Mutating a minibinder against rubrerythrin

Target, rubrerythrin: MDLGQYSTEDLILTALKAEVGAKEIYSTLATGVKNAYLRGRLEFLASEEEKHERYLDGLYRNEFEGRDPVLPDSTPVPMPEVTIPSEQVPITGILSQAMAAEKAASEFYVVMAERWAKGSEARDMLMYFSKMEMGHYRLLETEMAAAAEFEEFDSVWPLMHAGP

Starting binder: MTLLERKFREAVIFFGGDNPELARRAEEAFERLVKRAEEEAERTGASREELEEIEAKASHEFLKEITDYML

In silico complex, binder last:
């Protein structure tokens, strides 16, 4: 991944947009899942992305004299997207997209971190985010393997009937 | 609680890495949260469905504790 043509602002806004999108995806998935463990995992992942978003918002303000970031319509750096179709689909397909996004985010944070000096708090934190995103990837991998084992359960998103 | 114990061990592997202090804190949290979940299930006479909710909550709390350590 070569990010040399992008500004530091582009990198921070890419990360922010991606984290907000990931938070929204995980929150949405959690509302439609009956399995208590998978639901809790998705809720945890949404809270993790929110923590990353808060840090990145502060990083942006620190870099740009306290200005609030304005999220673009799309990530300045192209990143994998996760889509939730309007129709019912196997949840393993959605989780596979999320895994690809987590792995891409992990790789992105390693390269992004190089924009800050060795030993700086920002570099250390972005390297830590990279490790956390790989943890997220592995967490999803485990849940996807469990869903495949229980194909008899008809693991289809959404499982929950909307209403009373 | 075999599934809950497996979930805890996986979480430590995924997020704990080679950090000995995190591993020690994770072990302490693991023991506390497993015991709490078991006591709640026994005290309430939890059904299988209720037990899954108790265990999932413990698993979620464990994840938060081990990932909040680094922030």
């Amino acid at each position: 991944m070569d990010l040399g043509q992008y500004s530091t602002e582009d990198l921070i806004l890419t990360a922010l947009k991606a984290e907000v999108g990931a938070k929204e995806i995980y929150s949405t998935l959690a509302t439609g899942v009956k399995n208590a463990y998978l639901r809790g995992r998705l809720e945890f992942l949404a809270s993790e992305e929110e923590k990353h978003e808060r840090y990145l918002d502060g990083l942006y303000r620190n870099e740009f004299e306290g200005r609030d970031p304005v999220l673009p319509d799309s990530t300045p750096v192209p990143m994998p997207e996760v889509t939730i179709p309007s129709e019912q689909v196997p949840i393993t397909g959605i989780l596979s997209q999320a895994m690809a996004a987590e792995k891409a985010a992990s790789e992105f944070y390693v390269v992004m971190a190089e924009r800050w000096a060795k030993g700086s708090e920002a570099r250390d934190m972005l390297m830590y985010f990279s490790k956390m995103e790989m943890g997220h990837y592995r967490l999803l991998e485990t849940e996807m393997a469990a869903a495949a084992e229980f194909e008899e359960f008809d693991s289809v998103w959404p499982l929950m009937h909307a209403g009373p | 609680m075999t599934l809950l114990e497996r979930k805890f061990r996986e979480a430590v592997i995924f997020f704990g890495g080679d950090n000995p202090e995190l591993a020690r804190r994770a072990e302490e949290a693991f023991e506390r949260l497993v015991k709490r979940a078991e006591e709640e299930a026994e005290r309430t006479g939890a059904s299988r469905e209720e037990l899954e909710e108790i265990e999932a909550k413990a698993s979620h709390e464990f994840l938060k504790e081990i990932t909040d350590y680094m922030l």

All structures and effects on binding described here come from a structure prediction model, and none has been measured in a laboratory.

Step 1. What happens on mutating phenylalanine 15 to tyrosine in the binder's first helix? Result: Predicted affinity is far lower than for the starting design, which remains the baseline. Phe15 nestles among the target's Phe44, Met132, Gly135 and His136, whereas the mutant cannot be placed reliably on the target. This largely nonpolar pocket probably has little room or no suitable partner for the added hydroxyl.

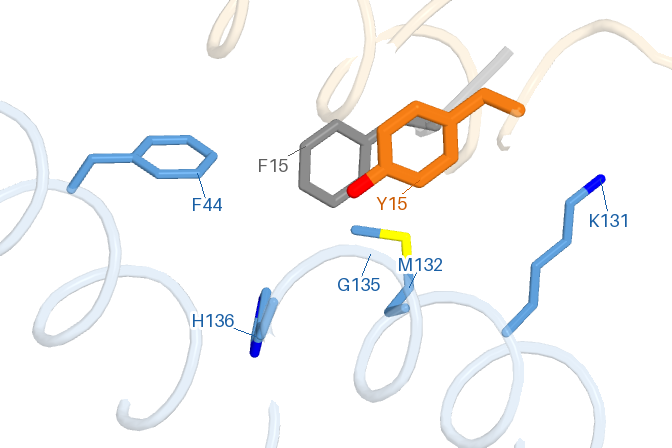
Phenylalanine 15 to tyrosine, with the old side chain in gray, the new one in orange, and target residues including Phe44, Met132 and His136 in blue. Dashes in these pictures mark polar contacts in a single prediction; the text counts only contacts that most of the models share.

Step 2. What does threonine 67 to aspartate do in the third helix? Result: The design is expected to be a much weaker binder, and the mutation is dropped. Thr67 touches the target's Phe44 and hydrogen-bonds to its Glu48 and the backbone of its Tyr128. Aspartate gives no dependable binding arrangement, perhaps because a charged group suits this spot less well than compact, neutral threonine.

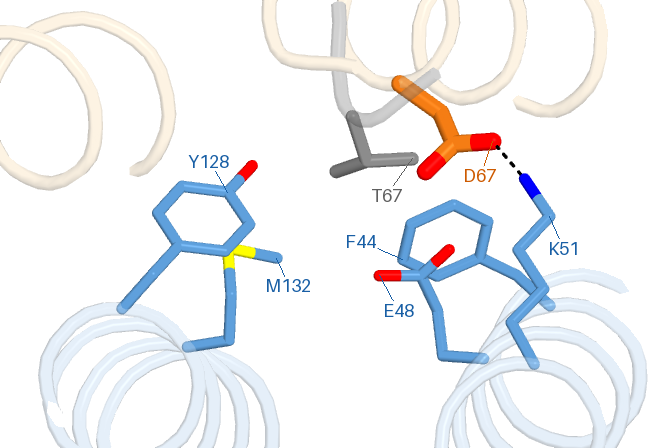
Threonine 67 to aspartate, with target Phe44, Glu48, Lys51 and Tyr128.

Step 3. How does lysine 7 to leucine, in the first helix, affect binding? Result: The mutant is predicted to bind more weakly, so Lys7 stays. Lysine lies against the target's Tyr37 and Arg41 and forms a salt bridge with its Glu143, while leucine makes no lasting contact. Those interactions apparently outweigh the cost of a positive charge near Arg41.

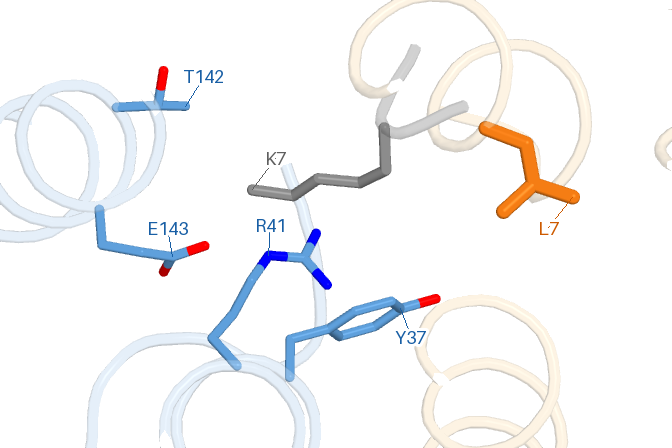
Lysine 7 to leucine, with target Tyr37, Arg41 and Glu143.

Step 4. What follows from leucine 63 to alanine in the third helix? Result: Predicted affinity is much lower, and the baseline stands. Leu63 rests against the target's Arg41 and Phe44, and with alanine the binder's placement becomes uncertain. A lone methyl group probably leaves a gap in the middle of the interface.

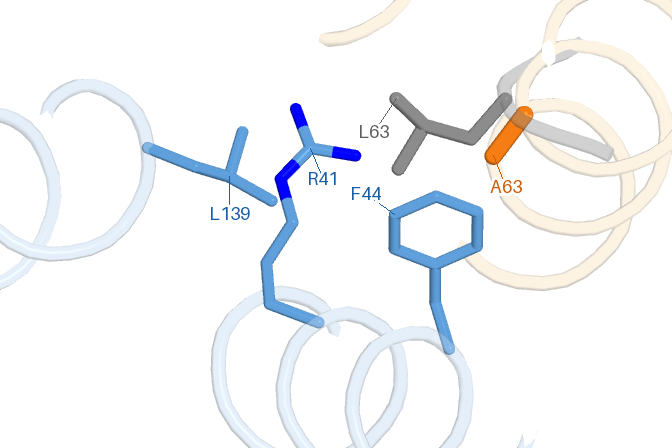
Leucine 63 to alanine, overlaid on the earlier design's pose, with target Arg41, Phe44 and Leu139.

Step 5. What if histidine 60 to threonine, in the third helix, is paired with methionine 70 to phenylalanine, in the tail? Result: This design is predicted to bind more tightly and becomes the baseline. His60 leans on the target's Phe44, while the smaller Thr60 only grazes it and the binder's Lys64 now meets that ring. Phe70 keeps methionine's contact with target Tyr128, and binder Lys7 stops pressing on target Arg41. Less crowding at position 60 or aromatic packing at 70 could help, but neither mutation is tested alone.

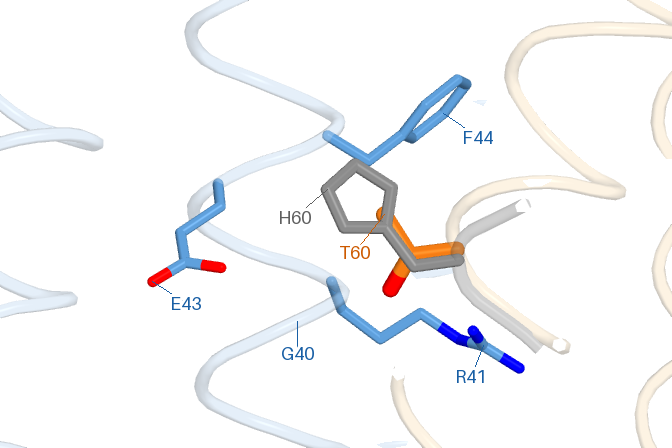
Histidine 60 to threonine, with target Gly40, Arg41 and Phe44.

Step 6. How do serine 59 to histidine and threonine 67 to glutamine fare together in the third helix? Result: A far weaker binder is expected, and neither is kept. In the baseline, Ser59 touches target Tyr37 and hydrogen-bonds to target Arg41, and Thr67 sits by target Phe44. The mutant has no trustworthy placement. Both new side chains are larger and may crowd their sites, though their effects cannot be separated.

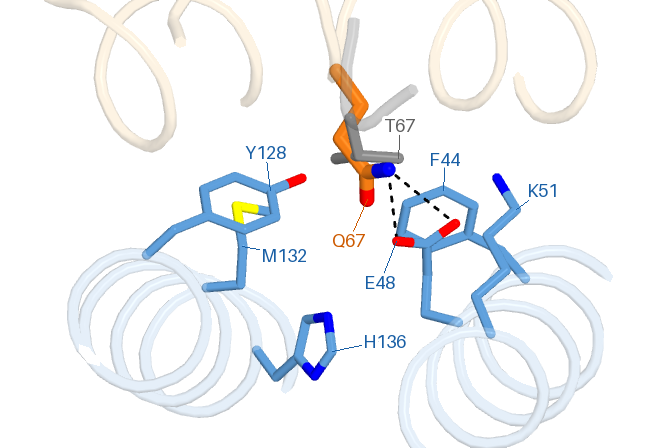
Threonine 67 to glutamine, with target Phe44, Glu48, Tyr128 and Met132.

Step 7. What is the effect of phenylalanine 30 to alanine in the second helix? Result: Predicted affinity is higher, and Ala30 joins the baseline. Neither side chain makes sustained contact with the target, so the contacts do not explain the gain. A change in how the binder's helices settle together is one possibility.

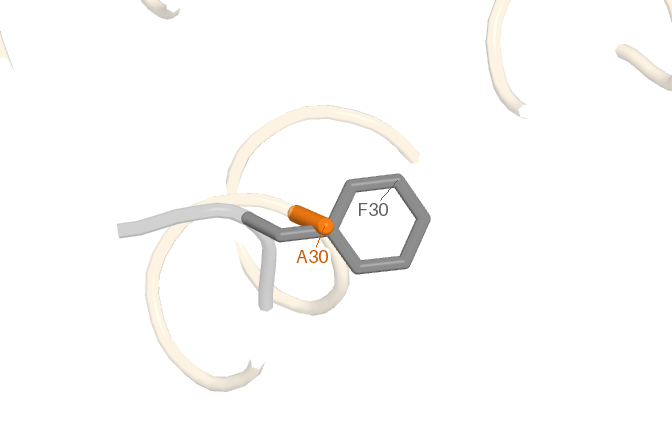
Phenylalanine 30 to alanine, with no target residue near enough to show.

Step 8. What comes of threonine 67 to arginine together with leucine 71 to valine at the binder's end? Result: The pair is predicted to bind much more weakly and is set aside. Arg67 gains a salt bridge to target Glu48, but gives up threonine's contact with target Phe44 and approaches the target's positive Lys51. Position 71 moves from target Met125 to Tyr128. The binder's Phe14, Phe15 and Phe70 lose contact with target Leu139, Phe44 and Tyr128, respectively, which likely costs more than the salt bridge returns.

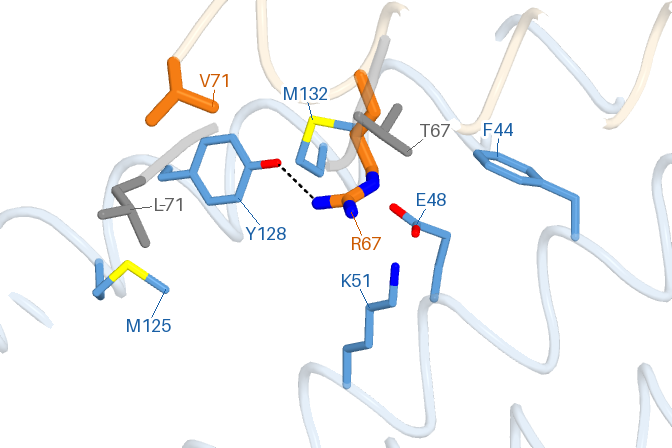
Threonine 67 to arginine and leucine 71 to valine, with target Phe44, Glu48, Lys51, Met125 and Tyr128.

Step 9. What does the charge reversal of glutamate 55 to lysine do in the third helix? Result: The mutant is expected to be a weaker binder, and Glu55 is retained. Glutamate lies against the target's Tyr37, which lysine hardly reaches. Looser packing around that ring may account for the difference.

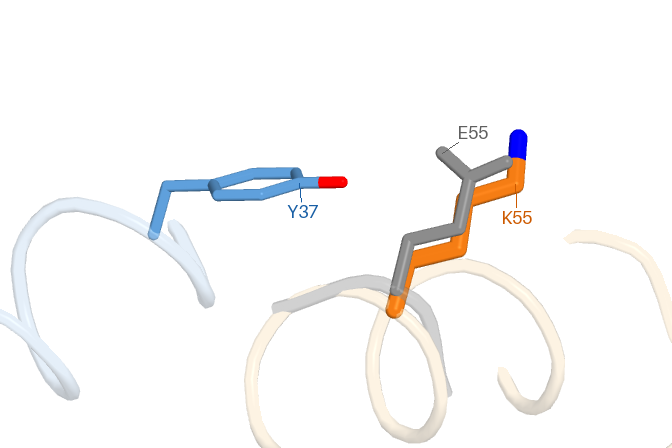
Glutamate 55 to lysine, with target Tyr37.

Step 10. How does the binder respond to lysine 7 to tyrosine? Result: Predicted affinity is lower, leaving the baseline as it is. Tyr7 rests on the target's Tyr37 and Arg41 but lacks lysine's salt bridge to its Glu143, and new polar contacts from the binder's Glu10 and Thr60 do not appear to compensate. Leucine loses the same bridge, which suggests that this charge pair matters.

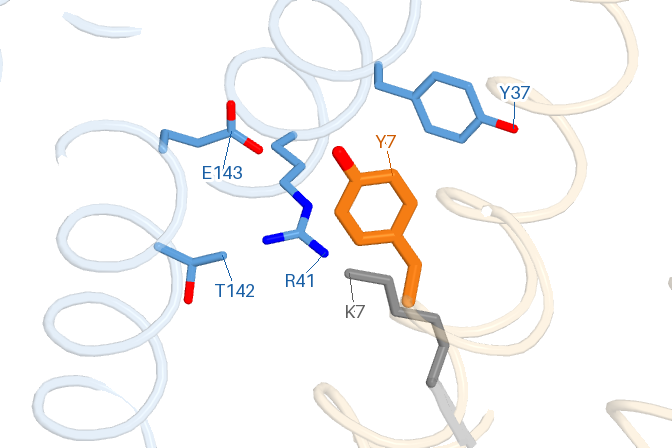
Lysine 7 to tyrosine, with target Tyr37, Arg41 and Glu143.

Step 11. What about alanine 56 to phenylalanine in the third helix? Result: The design is predicted to bind far more weakly, so Ala56 stays. Its methyl group fits against the target's Ala36 and Tyr37, whereas the mutant yields no reliable complex. The helix probably passes too close to the target here to admit a large side chain.

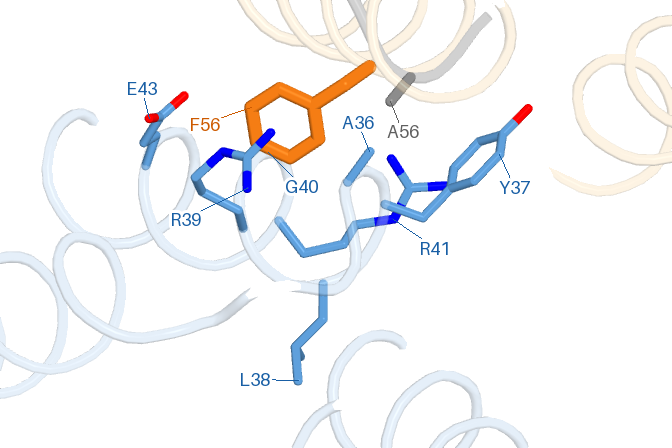
Alanine 56 to phenylalanine, overlaid on the earlier design's pose, with target Ala36, Tyr37 and Gly40.

Step 12. What happens with alanine 56 to arginine plus phenylalanine 70 to tyrosine? Result: Much lower affinity is predicted, and both are discarded. The binder shifts, and position 56 leaves the target's Ala36 and Tyr37 for its Thr142 and a salt bridge with its Glu143, near the like charge of its Arg41. Tyr70 keeps target Tyr128 and adds Met125, but binder Lys7 and Phe14 lose target Tyr37 and Leu139, respectively. Bulk at position 56 is a plausible cause given step 11, although Tyr70 may contribute.

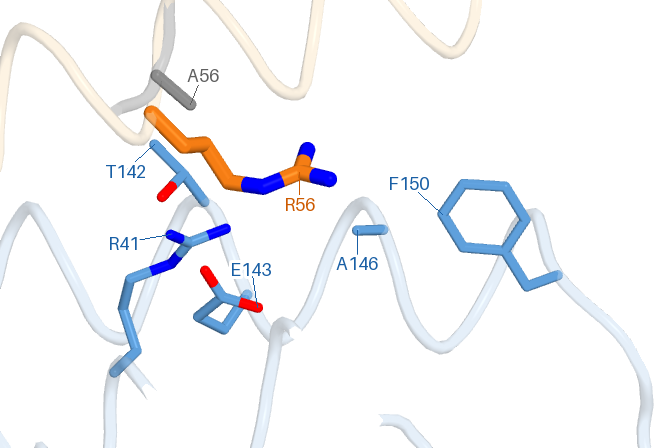
Alanine 56 to arginine, with the old binder overlaid on the new pose beside target Arg41, Thr142 and Glu143.

Step 13. What does leucine 4 to methionine do in the first helix? Result: Predicted affinity is about the same, and the baseline keeps Leu4. Both side chains merely brush the target's Tyr37, consistent with a peripheral position. The binder's Glu55 loses its packing against that ring, with no evident penalty here.

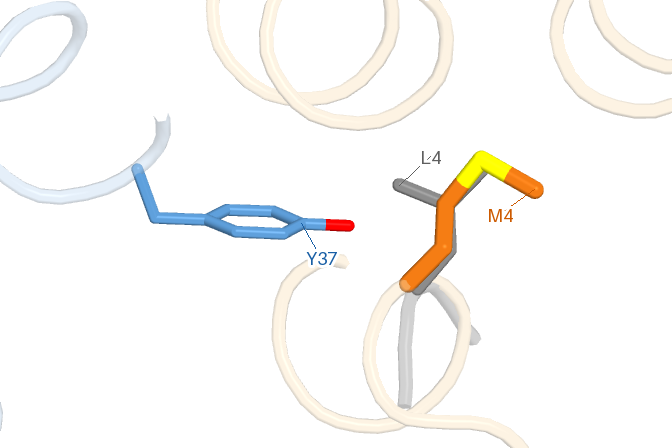
Leucine 4 to methionine, with target Tyr37.

Step 14. How does serine 59 to aspartate fare? Result: The mutant is expected to be a stronger binder and becomes the baseline. Asp59 stays against target Tyr37 and replaces serine's hydrogen bond to target Arg41 with a salt bridge. Hydrogen bonds also appear from binder Glu55 to Tyr37 and from binder Thr60 to the backbone of target Gly40. A short acidic side chain seems to complement the arginine without crowding it.

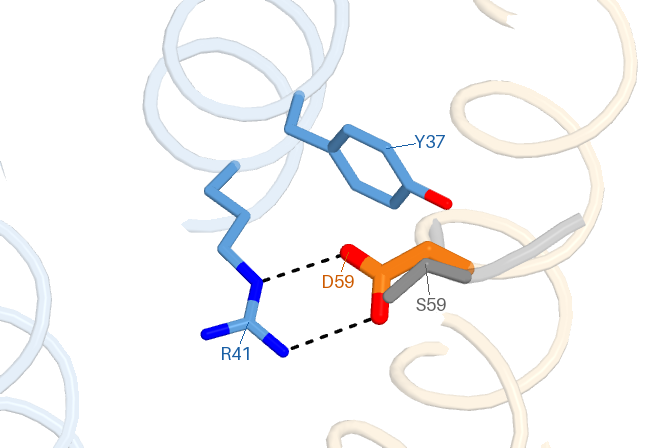
Serine 59 to aspartate, with target Tyr37 and Arg41.

Step 15. What if leucine 4 to asparagine accompanies tyrosine 69 to asparagine in the tail? Result: This version is predicted to bind more weakly and is not carried forward. Asn4 turns a glancing contact with target Tyr37 into a hydrogen bond, while position 69 only skims target Tyr128 before and after. These contacts leave the decline unexplained.

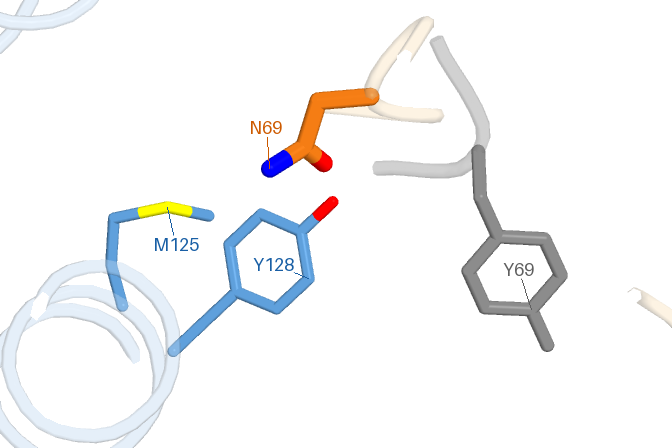
Tyrosine 69 to asparagine, with target Met125 and Tyr128.

Step 16. What follows from phenylalanine 15 to histidine along with lysine 64 to serine in the third helix? Result: Predicted affinity is far lower, and the baseline holds. Phe15 touches the target's Phe44, Met132, Gly135, His136 and Leu139, of which His15 keeps only Met132. Ser64 scarcely reaches Phe44, where lysine rests, and binder Thr60 and Thr67 lose their hydrogen bonds to target Gly40 and Glu48. Both mutations probably strip packing from the same nonpolar patch.

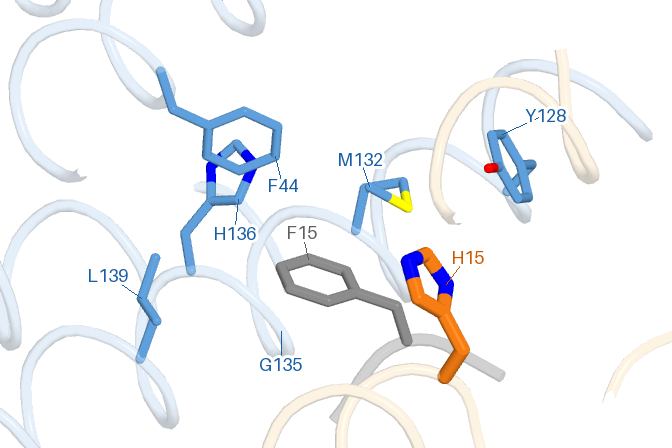
Phenylalanine 15 to histidine, with target Phe44, Met132, His136 and Leu139.

Step 17. How do phenylalanine 15 to aspartate and leucine 71 to alanine act together? Result: A much weaker binder is expected, so neither is adopted. The binder changes position, leaving Asp15 outside the pocket and just grazing target Arg138, while binder Phe14 loses target Arg138 and Leu139. Position 71 has little contact either way. The cost of burying a charge in the pocket is a likely cause, though the pair does not isolate it.

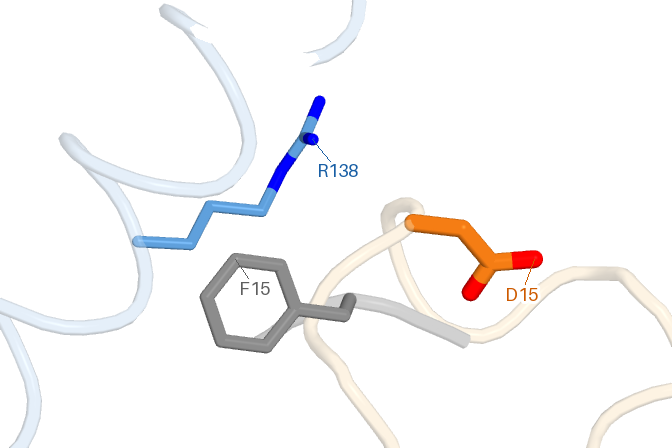
Phenylalanine 15 to aspartate, with the old binder overlaid on the new pose beside target Arg138.

Step 18. What comes of phenylalanine 14 to glutamate, in the first helix, with lysine 64 to arginine? Result: Predicted affinity is essentially unchanged, and the baseline is kept. Glu14 preserves phenylalanine's contacts with the target's Arg138 and Leu139, and its new interactions include a salt bridge to target Arg41 and a hydrogen bond to target Thr142. Arg64 lies on target Phe44 as lysine does, while binder Thr67 loses its hydrogen bond to target Glu48. The polar gains may be offset by that loss and the cost of shedding water.

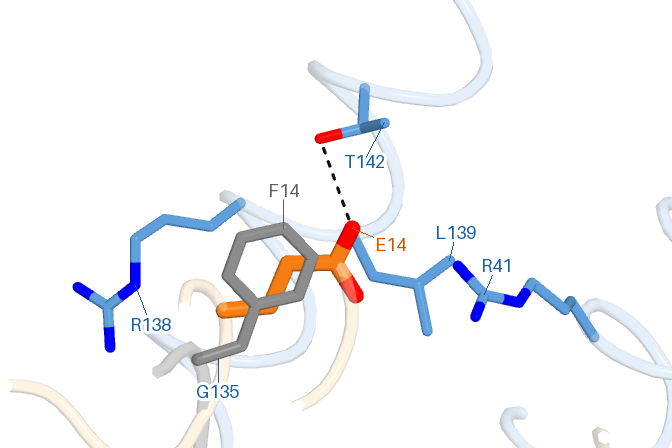
Phenylalanine 14 to glutamate, with target Arg41, Arg138, Leu139 and Thr142.

Step 19. What is the effect of phenylalanine 15 to methionine? Result: The mutant is predicted to bind far more weakly, and Phe15 stays. Of the target's pocket residues, Met15 touches only Met132. Binder Phe14 also loses target Leu139, and binder Thr60 and Thr67 lose their hydrogen bonds to target Gly40 and Glu48. Being nonpolar is apparently not enough, as the pocket seems to need the shape of a plain phenyl ring.

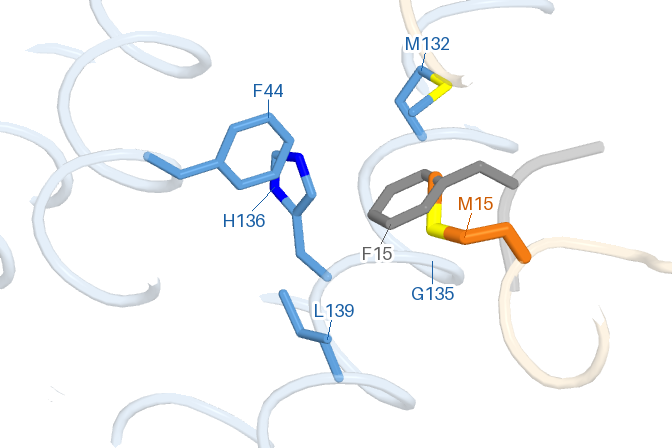
Phenylalanine 15 to methionine, with target Phe44, Met132, His136 and Leu139.

The best design is the baseline from step 14, which is predicted to bind far more tightly than the start, with a confidently modelled interface. It combines phenylalanine 30 to alanine, serine 59 to aspartate, histidine 60 to threonine and methionine 70 to phenylalanine.

Final binder: MTLLERKFREAVIFFGGDNPELARRAEEAAERLVKRAEEEAERTGASREELEEIEAKADTEFLKEITDYFL

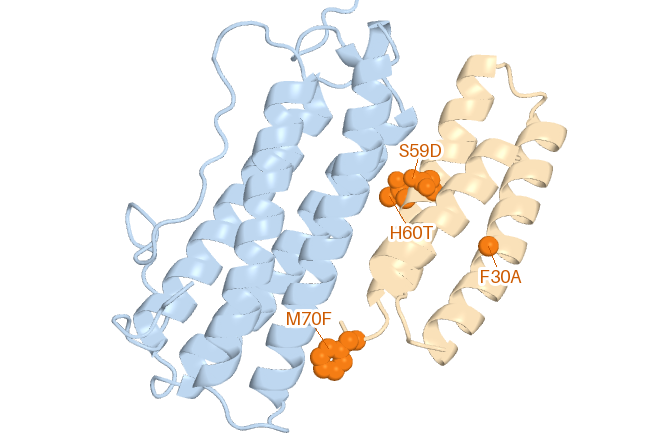
The whole final complex, with the target in pale blue, the binder in pale orange and the side chains that differ from the start as orange spheres.

What does this target want from a binder? The predictions favor close packing around the target's Phe44, supplied by phenylalanine at binder position 15, leucine at 63 and compact, neutral threonine at 67. Around the target's Tyr37, they favor a small alanine at 56 and glutamate at 55. They also favor matched charges, with binder Asp59 facing target Arg41 and binder Lys7 facing target Glu143. The binder's Thr60 and Phe70 are favored as a pair, and its Ala30 for reasons the interface does not reveal. There is some latitude for methionine at position 4, and for glutamate at 14 together with arginine at 64.

The predictions argue against replacing the binder's Phe15, even with a similar residue, and against shrinking Leu63, enlarging Ala56, putting a charged or longer side chain at 67, removing the charge at 7 or reversing it at 55. They favor a new salt bridge where the surrounding packing survives, and disfavor designs that gain one while losing that packing.